# Editing a nanobody against archaeal SepF

The target was the archaeal cell division protein SepF: MEKQQEKTIYLKAYPIRSYDDVKRIKDDVSSGNIVIIRFTPLVKKSLDELSKSVDELYKFVMALGGDIARLGEDRIVITPPGIKIYRESGLKY

The starting nanobody, numbered sequentially along its chain, was: QVQLQESGGGLVQAGGSLRLSCKASGITFAFTDMTWYRQAPGKERELVALIDGDGNTKTVDSVKGRFTISRDNVQNTVYLEMNNLKPEDTAVYYCNAHYLLVSKDYWGQGTQVTVSS

Here is the predicted structure of the unmutated complex.
């Protein structure tokens, strides 16, 4: 019986600098990779452009079946289907 | 520009119901904690109900069982369903968004709820 080849899942980390970067992020996640974006350059440029970009990524990843969350102060993690971001339940305090 | 617009307030008799809405724009709505506050004349603004981005909710004891907070991340809207209204619920109700991407709060202009006996 032929052994099925294991697929490498990459964790790719890079900045988002403009809305134009959304396509690359979508392609990387659709390819089965985890993407961590640093949004500091884009928020300094335009909060509206960052908000538009992240909203589109949210809708994309929900339709794909992945997950998306803020990671620390200045990063967002985006996952393909099959990888969920664990969240502690409940509200602080 | 981030904007929050409340609607659905009005005059209602005691025992009645109202549904408040707050529509957000210029924000990644899924990355917000949404809160309803109210302020009665001569009183401090007080928290009524909160819903986080994952849908977990908290309501204050004075309205528990009567008010329900919910959100629709497709329509970028948070709701406050208010049932069995009492005159003491009379207040201006305010929508607050805590935007997690920038750790800032944004406020709507408020909507008046008046409950007559």
């Amino acid at each position: 019986m032929e052994k099925q080849q294991e697929k490498t899942i990459y964790l790719k980390a890079y900045p988002i600098r403009s809305y134009d970067d959304v396509k690359r992020i979508k392609d990387d996640v659709s390819s089965g990779n985890i993407v961590i974006i640093r949004f500091t350059p884009l928020v300094k440029k335009s909060l509206d452009e960052l908000s538009k970009s992240v909203d589109e990524l949210y809708k994309f990843v929900m339709a794909l079946g992945g997950d998306i969350a803020r990671l620390g102060e200045d990063r967002i993690v985006i996952t393909p289907p099959g990888i969920k971001i664990y969240r502690e339940s409940g509200l602080k305090y | 520009q981030v904007q929050l617009q409340e609607s659905g307030g009005g005059l209602v008799q005691a025992g009645g119901s109202l549904r408040l809405s707050c529509k957000a724009s210029g924000i990644t709505f899924a990355f917000t904690d949404m809160t309803w506050y109210r302020q009665a004349p001569g009183k401090e603004r007080e928290l009524v109900a909160l819903i986080d981005g994952d849908g977990n909710t908290k309501t204050v004891d004075s309205v528990k069982g009567r008010f329900t907070i919910s959100r629709d991340n497709v329509q970028n809207t948070v709701y406050l369903e208010m049932n069995n209204l009492k005159p003491e619920d009379t207040a201006v109700y305010y929508c607050n968004a805590h935007y997690l991407l920038v750790s800032k709060d944004y406020w709507g202009q408020g909507t008046q709820v008046t409950v007559s006996s």

All structures and binding outcomes here were computed, and none was checked by experiment.

## Candidate 1: aspartate 52 to tyrosine, aspartate 54 to glutamine, valine 102 to alanine

These edits were predicted to weaken binding. In CDR2, position 52 lost its contact with target Leu91, and Gln54 gave up a salt bridge to target Arg87. In CDR3, Ala102 only grazed the target, as valine had. The pose also shifted, and no single edit could be blamed.

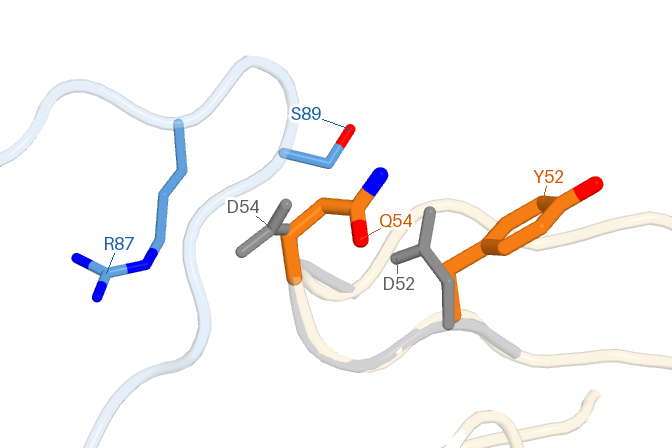
Aspartate 52 to tyrosine and aspartate 54 to glutamine near target Arg87 and Ser89 (blue), old side chains gray and new orange, with the old binder overlaid on the new pose. Here and below, any dashes link polar atoms that lie close in one sampled model; the text follows the consensus of the predictions, so the two can differ.

## Candidate 2: threonine 28 to isoleucine, asparagine 56 to aspartate, leucine 101 to arginine

This candidate came out far behind in the prediction, with no reliable pose. Leu101 in CDR3 had nestled among target Phe39, Leu50, Val54 and Ile76. A charge would probably suit that hydrophobic patch poorly, although the other edits also altered contacting residues.

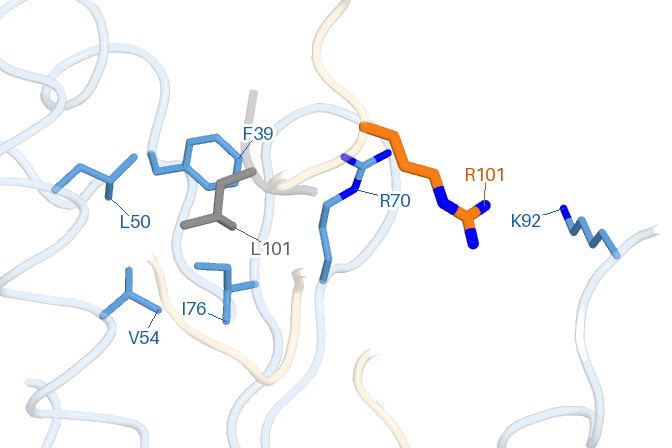
Leucine 101 to arginine, overlaid on the template's pose, near target Phe39, Leu50, Val54 and Ile76.

## Candidate 3: phenylalanine 31 to leucine, asparagine 56 to glycine, tyrosine 99 to phenylalanine

The result was a much poorer predicted binder that could not be placed confidently. The edits removed CDR1's aromatic ring from target Val54, Ile68, Ala69 and Arg70, a CDR2 side chain from target Leu91, and the CDR3 hydroxyl that bonded to target Ser51. Any of these losses might have mattered.

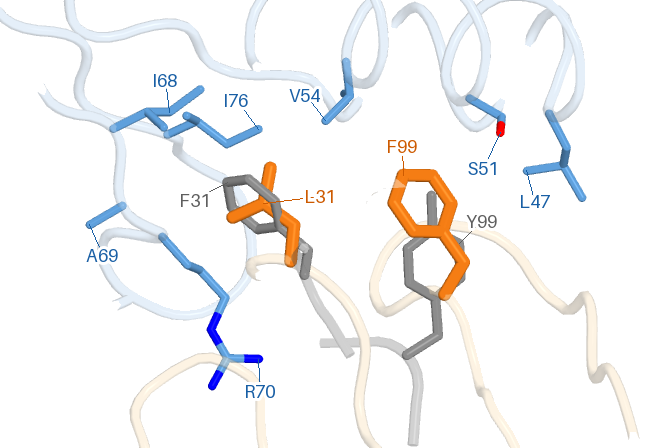
Phenylalanine 31 to leucine and tyrosine 99 to phenylalanine near target Ser51, Val54 and Ile68.

## Candidate 4: tyrosine 99 to glutamate

This CDR3 edit was predicted to make binding far worse. Tyr99 had hydrogen-bonded to target Ser51, whereas Glu99 found no stable partner. Binder Thr28 also lost its bond to that serine's backbone, and binder Leu101 left target Leu50, suggesting that tyrosine helped seat both loops.

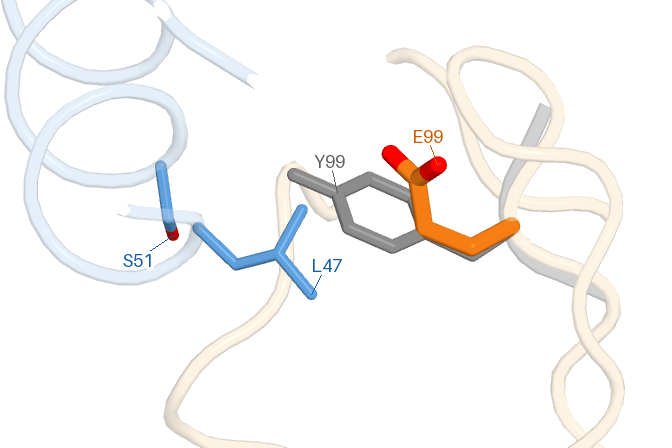
Tyrosine 99 to glutamate beside target Leu47 and Ser51.

## Candidate 5: phenylalanine 31 to tyrosine, asparagine 56 to alanine, serine 103 to proline

The combination fell far behind in the prediction and gave no dependable pose. The site around binder Phe31 may have lacked room for a hydroxyl, alanine may have sacrificed contact with target Leu91, or proline may have distorted CDR3.

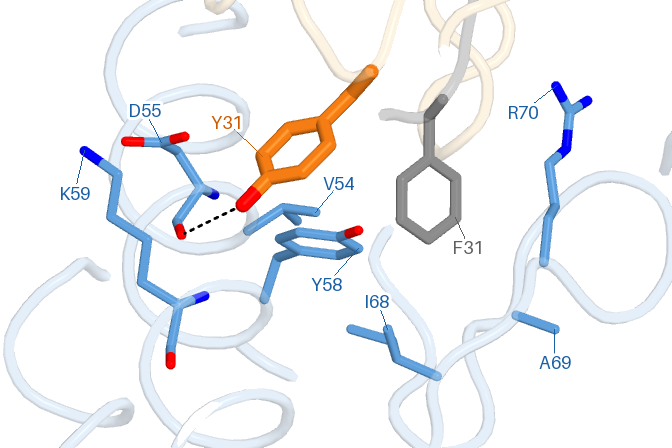
Phenylalanine 31 to tyrosine among target Val54, Tyr58, Ile68 and Arg70.

## Candidate 6: glycine 26 to alanine

Adding this methyl group to CDR1 made a poorer predicted binder. Gly26 had only brushed target Asp48 and Ser51, while Ala26 gained a backbone hydrogen bond to that serine. The contacts did not explain the decline.

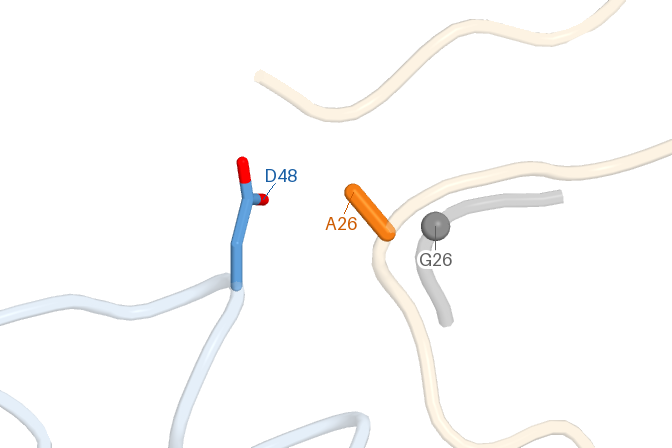
Glycine 26 to alanine near target Asp48.

## Candidate 7: isoleucine 27 to asparagine, threonine 57 to arginine, serine 103 to valine

With an edit in each CDR, the nanobody was predicted to bind far worse, and its placement became uncertain. All three original residues had made only marginal contact, so lost contacts offered little explanation. Loop shape may have suffered instead.

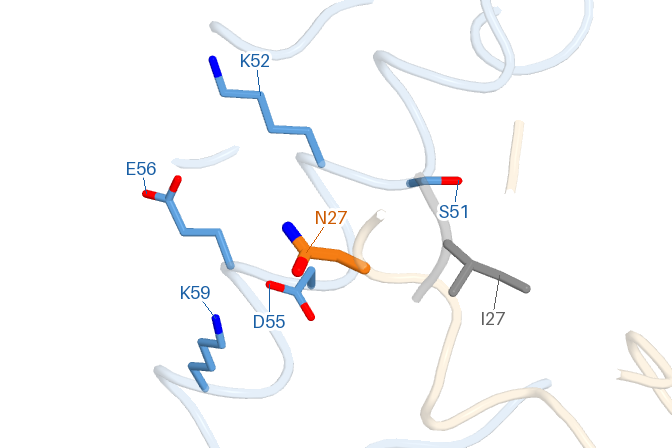
Isoleucine 27 to asparagine, overlaid on the template's pose, near target Ser51, Lys52 and Asp55.

## Candidate 8: leucine 100 to tyrosine

This CDR3 variant came out behind in the prediction. Both residues hydrogen-bonded to target Arg70 through their backbone. The larger ring added no contact, and the reason for its cost was unclear.

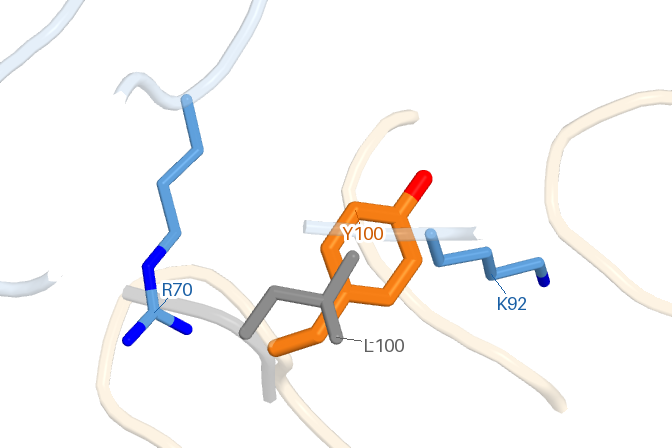
Leucine 100 to tyrosine with target Arg70 and Lys92.

## Candidate 9: leucine 101 to tyrosine

Predicted binding dropped sharply, and no trustworthy pose emerged. The hydrophobic patch of target Phe39, Leu50, Val54 and Ile76 had accommodated leucine, but probably could not accept a larger, rigid side chain with a polar tip.

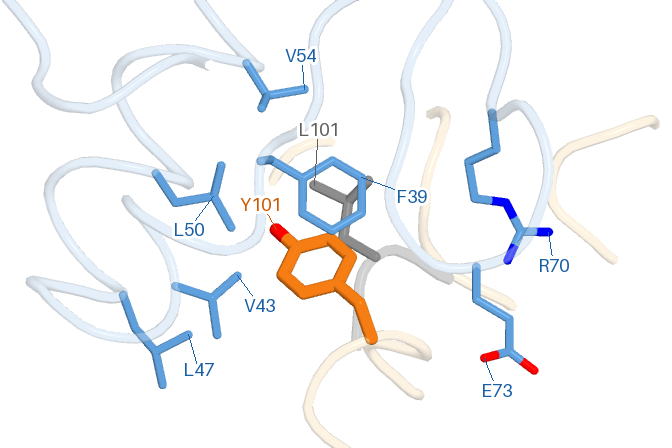
Leucine 101 to tyrosine near target Phe39, Leu50 and Val54.

## Candidate 10: threonine 28 to arginine

This CDR1 variant was a far poorer predicted binder, without a reliable pose. Thr28 had lain against a target helix, touching Val54 and Asp55 and bonding to the backbone of Ser51. Arginine was perhaps too long for so close an approach. The starting design remained the template.

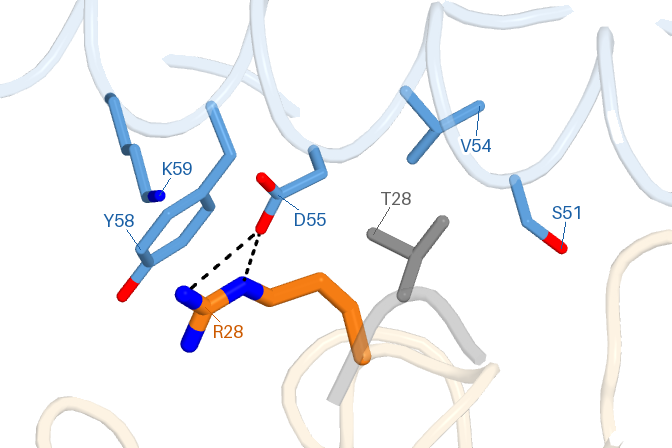
Threonine 28 to arginine beside target Ser51, Val54 and Asp55.

## Candidate 11: threonine 28 to valine, alanine 30 to proline, leucine 50 to methionine

This candidate was predicted to bind better and became the template. Val28, shaped like threonine but nonpolar, gave up the hydrogen bond and rested against target Ser51, Val54 and Asp55. Pro30 kept alanine's contact with target Tyr58 and may have stiffened CDR1. In CDR2, Met50 only skimmed target Leu91, where leucine had packed, while binder Leu100 gained packing against target Arg70. The gain could not be assigned to one edit.

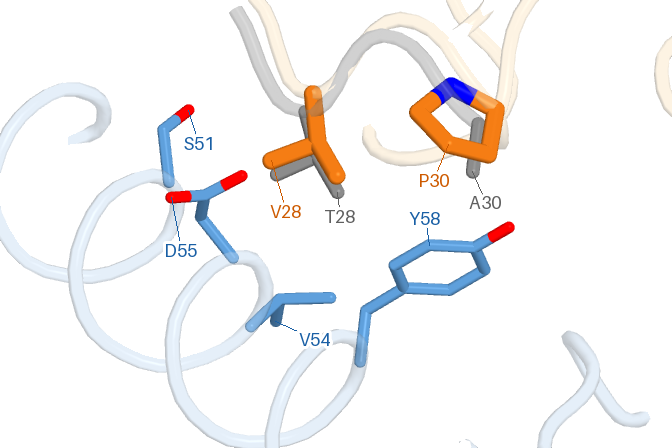
Threonine 28 to valine and alanine 30 to proline along target Ser51, Val54, Asp55 and Tyr58.

## Candidate 12: aspartate 54 to arginine

Predicted binding was essentially unchanged, and the template kept aspartate. The salt bridge to target Arg87 gave way to packing between two like-charged arginines. Tolerance of this reversal suggested that the bridge contributed little, or that packing compensated.

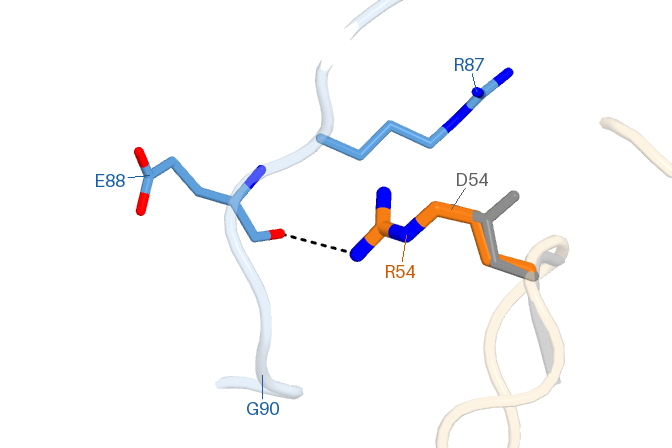
Aspartate 54 to arginine near target Arg87, Glu88 and Gly90.

## Candidate 13: proline 30 to alanine, aspartate 54 to tyrosine, tyrosine 99 to phenylalanine

The prediction put this candidate far behind. Ala30 still touched target Tyr58, and Tyr54 traded the salt bridge for packing against target Ala69 and Arg87. Phe99 stayed on target Leu47 but could not bond to target Ser51. The missing hydroxyl was a plausible cause, consistent with candidates 3 and 4, but was not tested alone.

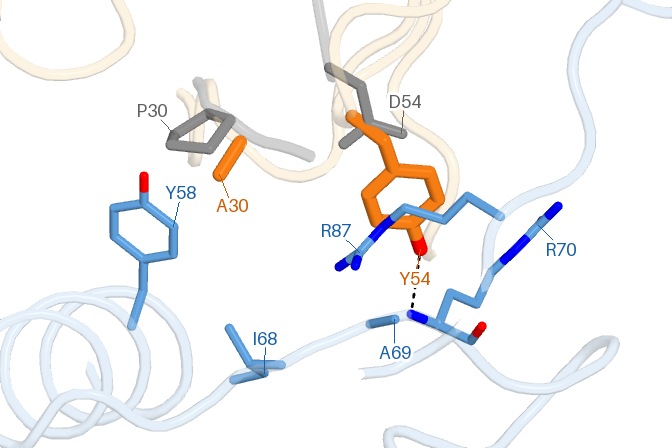
Proline 30 to alanine and aspartate 54 to tyrosine with target Tyr58, Ala69 and Arg87.

## Candidate 14: leucine 100 to aspartate

The nanobody was predicted to bind worse. Asp100 kept the backbone bond and packing with target Arg70 and added a salt bridge to it. Other contacts appeared too, but binder Tyr99 came away from target Leu47. The new charge pair may not have repaid the cost of shedding water.

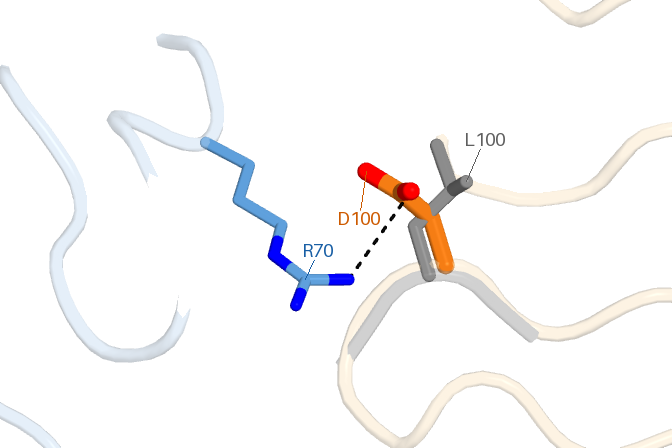
Leucine 100 to aspartate beside target Arg70.

## Candidate 15: valine 102 to serine

This CDR3 edit came out ahead in the prediction and joined the template. Serine touched target Leu47, as valine had. The new packing appeared elsewhere: binder Phe31 on target Ile76, binder Asp54 on target Arg87, and binder Lys58 on target Leu91. A smaller side chain may have let the nanobody settle closer.

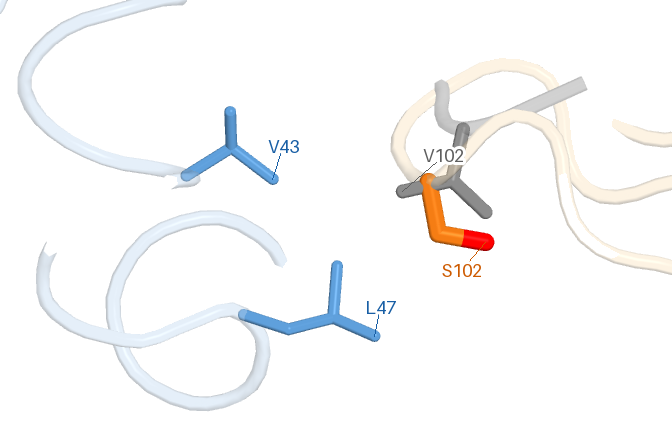
Valine 102 to serine near target Val43 and Leu47.

## Candidate 16: serine 102 to isoleucine

Isoleucine gave a much poorer predicted binder. It still touched target Leu47, and binder Ser103 gained a hydrogen bond to target Arg70. However, binder Phe31, Asn56 and Tyr99 lost their packing against target Ile76, Leu91 and Leu47, respectively. This fitted the idea that bulk here propped the interface apart.

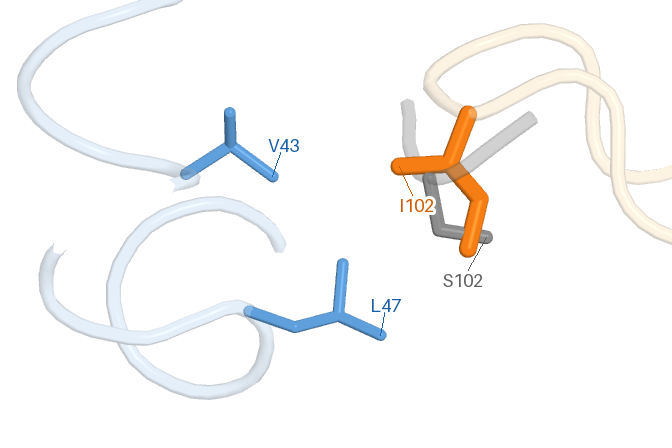
Serine 102 to isoleucine near target Val43 and Leu47.

## Candidate 17: proline 30 to methionine, leucine 100 to phenylalanine, leucine 101 to methionine

This candidate was predicted to bind worse. Met30 stayed against target Tyr58. Phe100 spread across target Phe39, Arg70, Gly72, Glu73 and Arg75 but lost the backbone bond to Arg70, while Met101 lost target Phe39. Those losses may have outweighed the broader packing and a new salt bridge from binder Asp33 to target Arg70.

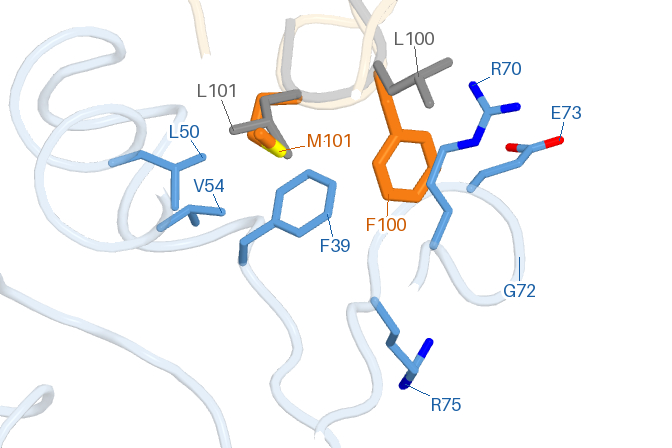
Leucine 100 to phenylalanine and leucine 101 to methionine near target Phe39, Leu50, Val54 and Arg70.

## The final design

Candidate 15 was the best overall, with a confidently modelled interface and far better predicted binding than the start. It carried threonine 28 to valine, alanine 30 to proline, leucine 50 to methionine and valine 102 to serine.

Final sequence: QVQLQESGGGLVQAGGSLRLSCKASGIVFPFTDMTWYRQAPGKERELVAMIDGDGNTKTVDSVKGRFTISRDNVQNTVYLEMNNLKPEDTAVYYCNAHYLLSSKDYWGQGTQVTVSS

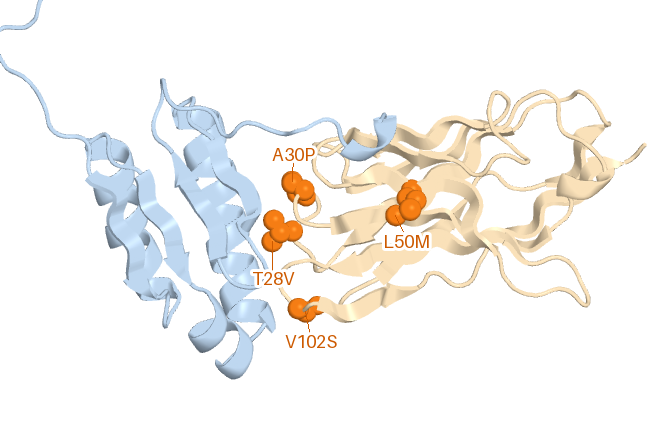
The final complex, with SepF pale blue, the nanobody pale orange and side chains differing from the start as orange spheres.

## What the predictions favored against SepF

The predictions favored a hydrophobic center, with binder Phe31 between target Val54 and the neighboring strands, and binder Leu101 on target Phe39, Leu50 and Val54. Alongside, binder Tyr99 offered packing to target Leu47 and a hydroxyl to target Ser51, while binder Leu100 held target Arg70 through a backbone bond.

Compact side chains were preferred against the target's helices: serine at binder position 102, and Val28 and Pro30 as part of a joint edit. CDR2 met the target from Arg87 to Leu91 through binder Asp54, Asn56 and Lys58, and tolerated either charge at position 54.

The predictions disfavored arginine at binder position 28, glutamate at 99, tyrosine or aspartate at 100, tyrosine at 101 and isoleucine at 102. Every candidate that replaced Phe31, Tyr99 or Leu101 fell behind, although Phe31 was never edited alone. An extra hydrogen bond or salt bridge did not by itself signal better predicted binding, and a close fit around these central residues appeared to matter more.